# Side-chain recognition in a minibinder for ribosomal protein uS11

The target is the bacterial small ribosomal subunit protein uS11.

Target sequence: MAKKKAKKSIAKGVVYVAATFNNTVITVTDEMGNVISWSSAGALGFKGSKKSTPFAATEAVADAMAKAKENGIKEVGIKVQGPGSGRDTAVKAIGATEGIRVTFLKDITPLPHNGCRPPKKRRV

Starting binder sequence: SDEAREDFAQAMFQMVHMMKEAGLNKPQGIENMIDEAVELFRKFFGISSEEKAERFRRAMEQHVADVFSGDPLADARFAAALAEILQ

The predicted pose of the binder on its target:
């Protein structure tokens, strides 16, 4: 199957903010869970504890959202997980992004159990 | 350059682990994530080689499979693969 990212027909998406102690990862998906864009403070060159700072989180948001807007995103819900200090800043930066409307904010930090059900497996 | 490679690898670990924890397991979504990861790889390391980009893509595919299956060596295996690609 020719692999091509969906473009400009995706008006609604979900932004995942994963704010760990060491890094902030920003991921934008469509409503079906297909990743449209993502970025992280570590991939932008921030090191150590600086990867979880408000500044690094803001930069990661800017990078990911610019790519999402190129794909037509105009509305997003925000799903946050993790205790990192850049979490609130990332949420604010998403909401401050020009042309983007935030429709919900939800904390999705799940319980850490692996689901030991028989693997059905995965198609990788 | 070891520090830069380790920082990049850490970002990849966190992305794939976040996808597993958030239940983002759809094949098309994984493929799109890997496409973006390849773009980041090219920019971060200044790579224009299609061969290295393809090797990186395969390493990411394997890393996703390893993380989603719960393999405790997934991150270490990916780090070793990345080091080989950048050699």

The structures and binding outcomes described here all come from computation, not measurement.

## Helix 1 and the start of helix 2

P27->G, early in the binder's second helix, underperforms the starting design in silico. The proline has no steady target contact, yet without it the binder cannot be placed reliably. Contacts do not explain this, though flexible glycine may loosen a backbone that proline holds rigid.

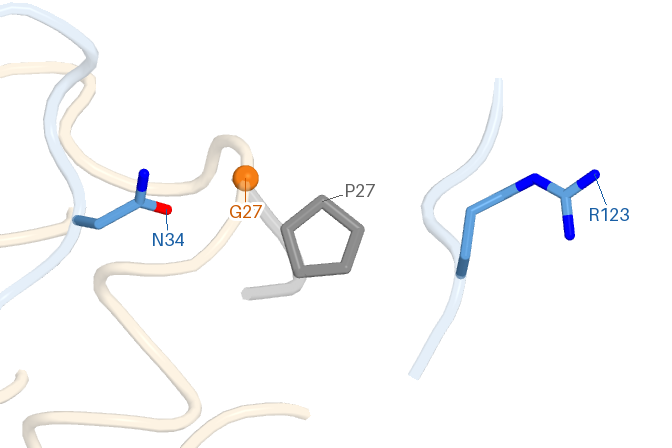
P27->G overlaid on the earlier design's pose, with the old side chain in gray, the new residue in orange and target N34 and R123 in blue. These views use one predicted model apiece and draw its polar contacts as dashes; the text follows the consensus of the predictions, so the two can differ.

A11->Y, in helix 1, is predicted to diminish binding. The alanine lies in light contact with target N23, W38, S40, G42 and A43, whereas the tyrosine variant has no dependable modelled position. A space that accepts a methyl group may be too tight for an aromatic ring.

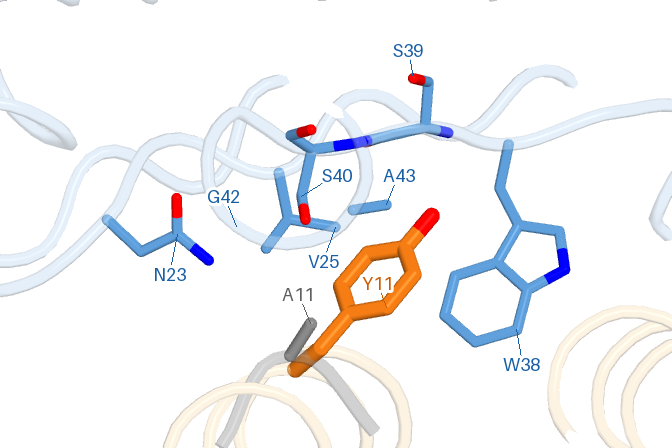
A11->Y among target N23, W38, S40, G42 and A43.

G29->H, in helix 2, is disfavored by the calculation. The glycine just grazes target N34 and V35, and with histidine the docking becomes uncertain. Having no side chain probably lets the helix approach this target loop closely.

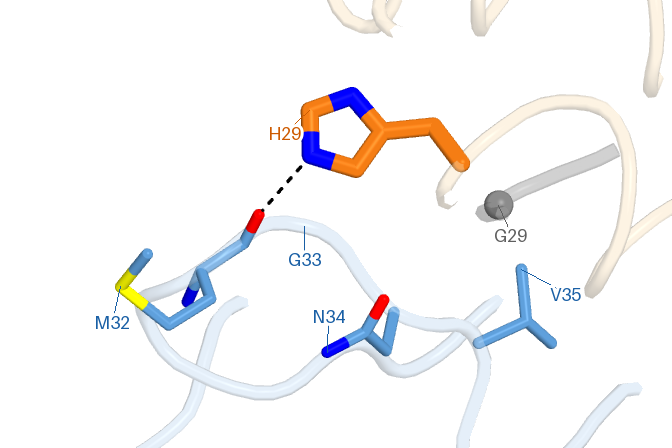
G29->H beside target M32, G33, N34 and V35.

## Around target W38, A43 and Y16

E36->Q, in helix 2, outperforms the starting design in silico and is carried forward. Both residues rest against target S37 and W38, but glutamine trades a salt bridge with target K67 for hydrogen bonds to the backbone of target I36 and W38. An amide can both donate and accept hydrogen bonds, which may suit this strand better than a carboxylate that only accepts them.

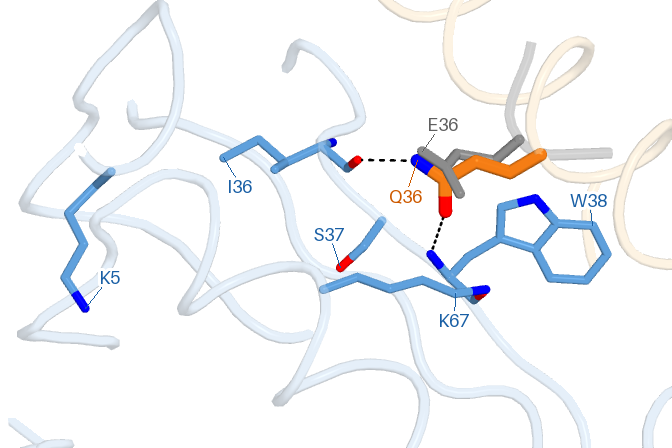
E36->Q with target I36, S37, W38 and K67.

Farther along helix 2, F44->D is predicted to be damaging relative to the best design so far. The phenylalanine lies against target A43 and G45, while aspartate finds no lasting partner. Binder Q14 also loses its hydrogen bond to target T20, and binder M15 its contact with target V35. The short, charged side chain seems unable to replace the ring's reach.

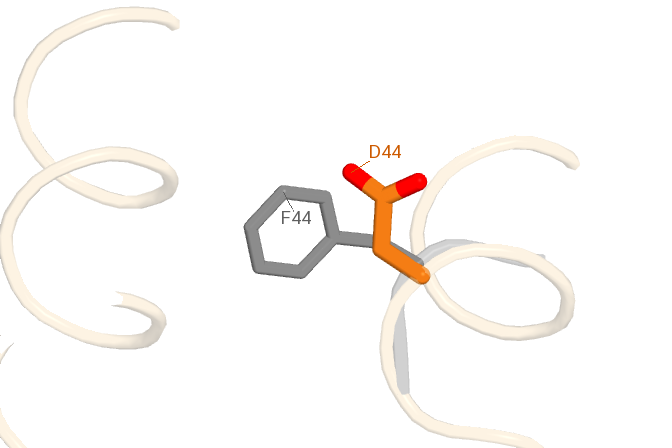
F44->D with the old binder overlaid on the new pose and no target residue near enough to draw.

A22->G, in helix 1, underperforms by a wide margin in silico. Alanine sets its methyl group against target Y16, and without it no reliable complex emerges. Glycine both removes that contact and tends to destabilize helices, so either effect could contribute.

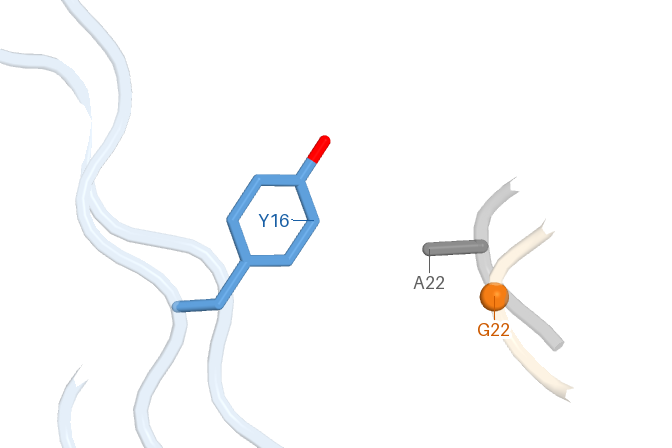
A22->G next to target Y16.

M15->Q, also in helix 1, is predicted to boost binding and joins the best design so far. Methionine makes nonpolar contacts with target V25, T27, V35 and W38. Glutamine keeps the W38 contact and forms a hydrogen bond to T27, while binder A11 settles against target G42. The gain may come from giving the threonine a polar partner within an otherwise hydrophobic patch.

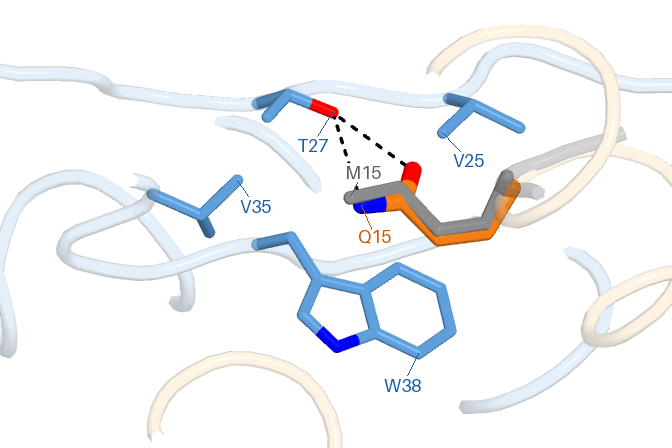
M15->Q with target V25, T27, V35 and W38.

F44->I, in helix 2, underperforms the best design so far in silico. Where phenylalanine covers target A43 and G45, isoleucine only brushes A43. New contacts from binder M18 to target A18 and from binder Q36 to target W38 do not compensate. Hydrophobicity alone appears insufficient here, perhaps because the branched side chain is too short.

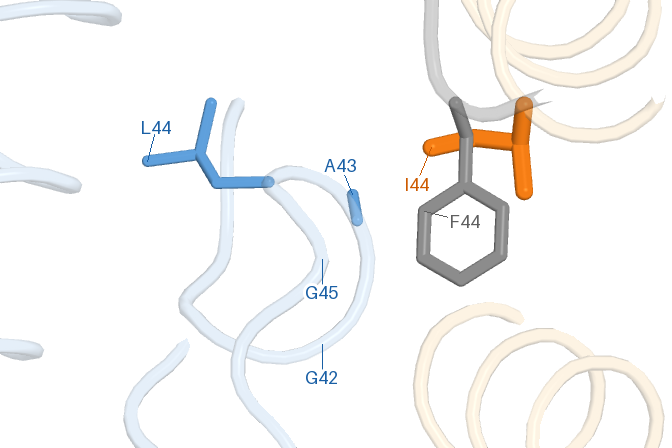
F44->I near target G42, A43, L44 and G45.

## The target's G33 to V35 loop and the strand at N23

L24->N, in the loop between the binder's first two helices, is predicted to be severely damaging. Leucine nestles among target Y16, T29 and G33, but with asparagine the binder's placement is unresolved. The two residues are of broadly similar size, which suggests that this site needs a nonpolar surface.

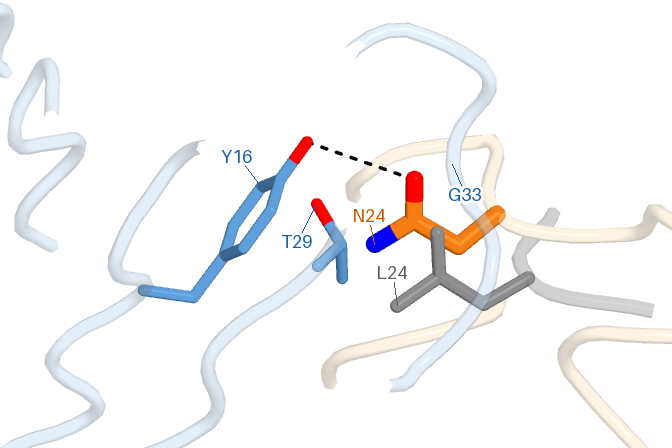
L24->N among target Y16, T29 and G33.

N32->W, in helix 2, is strongly disfavored by the calculation. Asparagine hydrogen-bonds to the backbone of target V35, whereas tryptophan simply leans on target N34 and V35. Binder Q14 and Q15 gain contact with target V25, but binder A11 loses target G42 and A43. The bulky ring may shift the binder as well as costing a hydrogen bond.

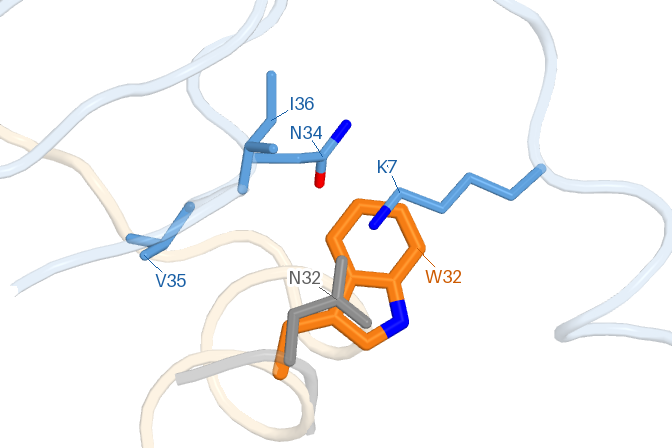
N32->W beside target K7, N34, V35 and I36.

Q14->D, in helix 1, is predicted to boost binding greatly and is kept. Aspartate preserves the hydrogen bond to target N23, though not glutamine's packing there. Elsewhere, binder D7 gains a salt bridge with target K47 and binder Q36 gains contact with target W38, while binder L40 and F44 lose their packing against target W38 and G45, respectively. The local contact does not explain so large a gain. A shorter side chain may reseat the helix, and negative charge may suit this lysine-rich target.

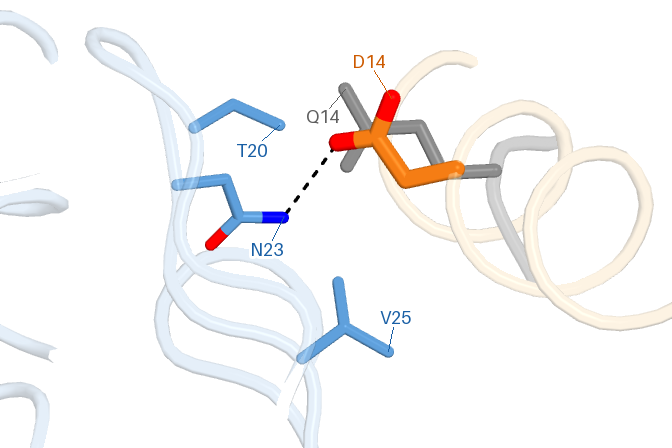
Q14->D with target T20, N23 and V25.

## Helix 2 along target N34 to W38

G29->I is predicted to diminish binding sharply. In the best design so far, the glycine backbone forms a hydrogen bond with target N34, but the isoleucine variant yields no trustworthy arrangement. Together with the histidine result, this suggests that a bulky side chain obstructs the close approach of helix and loop.

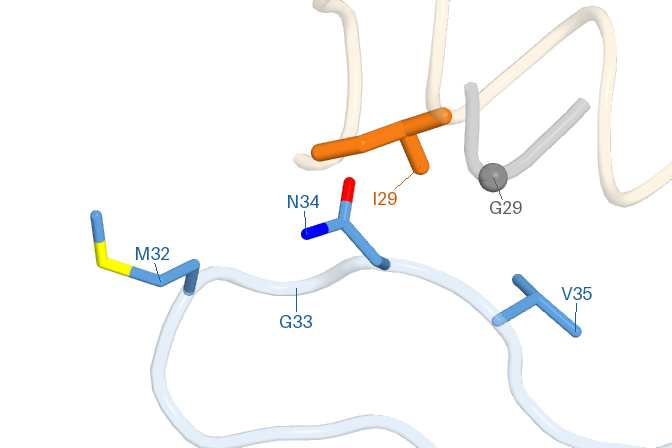
G29->I beside target M32, G33, N34 and V35.

With N32->Y, the binder underperforms in silico. Asparagine's hydrogen bond to the backbone of target V35 gives way to one with the backbone of target I36, a residue the tyrosine also lies against. Hydrogen bonds are apparently not interchangeable here. Both aromatic replacements give up the bond to V35, which a compact amide seems well placed to make.

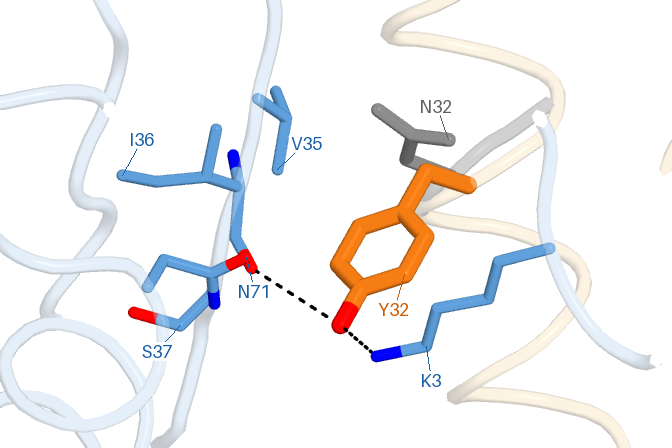
N32->Y with target V35, I36 and S37.

The mutation Q36->V is predicted to be damaging. Valine still meets target W38, but loses the contact with target S37 and the hydrogen bonds to the strand's backbone. Binder L40 and F44 regain their packing against target W38 and G45, and binder D7 switches its salt bridge from target K47 to K51. Since glutamine outranks both valine and glutamate, its long, neutral amide is probably what matters.

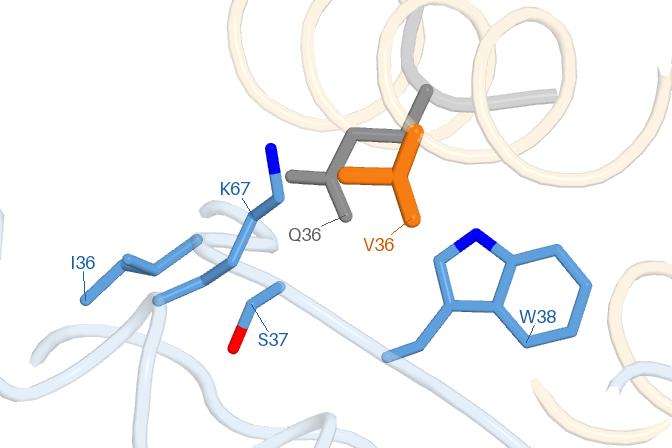
Q36->V near target I36, S37, W38 and K67.

## Near target G42, A43 and N34

F44->R, in helix 2, is predicted to be advantageous and is carried forward. By this stage phenylalanine only skims target A43 and G45, whereas arginine hydrogen-bonds to the backbone of A43. Carbonyl groups near the end of a helix are good partners for its positively charged tip. Reach may explain the whole series, since aspartate and isoleucine are both shorter and neither side chain can donate this bond.

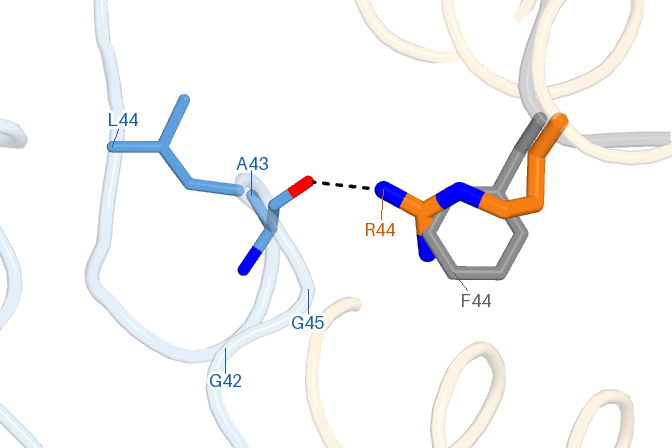
F44->R with target G42, A43, L44 and G45.

Q28->E, early in helix 2, is predicted to be tolerated, with essentially no change, and the best design so far keeps its glutamine. That residue has only glancing contact with target N34, and glutamate adds an equally faint one with target K8. The position seems too peripheral for the added charge to matter.

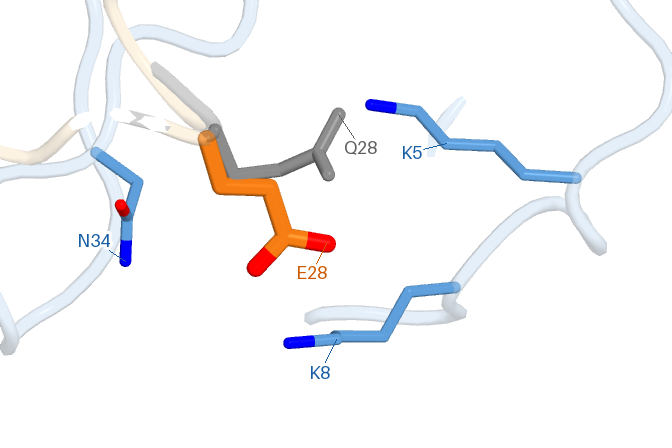
Q28->E near target K5, K8 and N34.

A11->Q, in helix 1, is heavily disfavored by the calculation. Glutamine retains alanine's contact with target G42 and adds hydrogen bonds to target S40 and the G42 backbone. Binder R44 also bonds to that backbone, and binder L40 gains contact with target W38. These added contacts do not account for the outcome. As with tyrosine, crowding is plausible, and burying an amide may cost more than its bonds return.

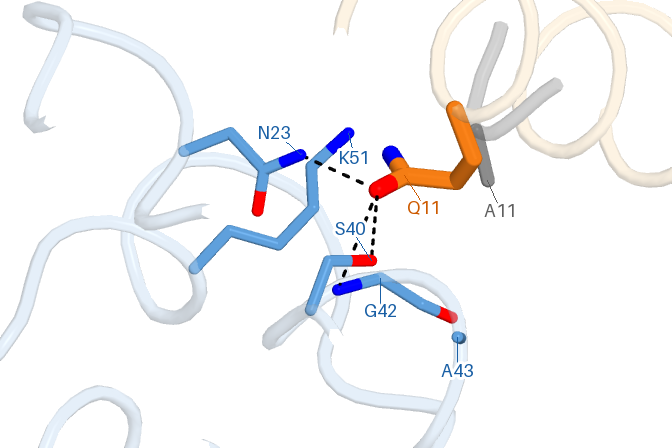
A11->Q among target N23, S40, G42, A43 and K51.

## The interface as a whole

The best design overall carries Q14->D + M15->Q + E36->Q + F44->R. It far outperforms the starting design in silico, and its interface is modelled with confidence.

Final binder sequence: SDEAREDFAQAMFDQVHMMKEAGLNKPQGIENMIDQAVELFRKRFGISSEEKAERFRRAMEQHVADVFSGDPLADARFAAALAEILQ

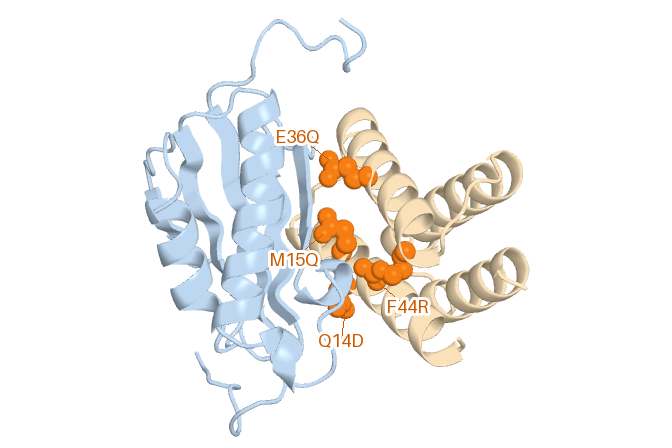
The final complex, with the target in pale blue, the binder in pale orange and the side chains that differ from the start as orange spheres.

The predictions favor a binder that covers two aromatic residues of the target. Binder M12, Q15, M33 and Q36 gather around target W38, while binder A22 and L24 supply nonpolar contact at target Y16. Binder M18 and M19 extend this surface over target T27 and V35.

Among these contacts, the calculation prefers polar groups of particular lengths. On helix 1, these are aspartate at 14 for target N23 and glutamine at 15 for target T27, with binder D7 pairing with target K47. On helix 2, they are side chains that bond to the target's backbone: asparagine at 32 for V35, glutamine at 36 for I36 and W38, and arginine at 44 for A43.

The predictions also favor keeping binder A11 and G29 small and retaining binder P27. They argue against glycine at 22, a polar replacement at 24, large aromatic rings at 32, glutamate or valine at 36, and short side chains at 44. Extra hydrogen bonds are not enough to improve predicted binding, and appear to help only where the side chain also fits the space available.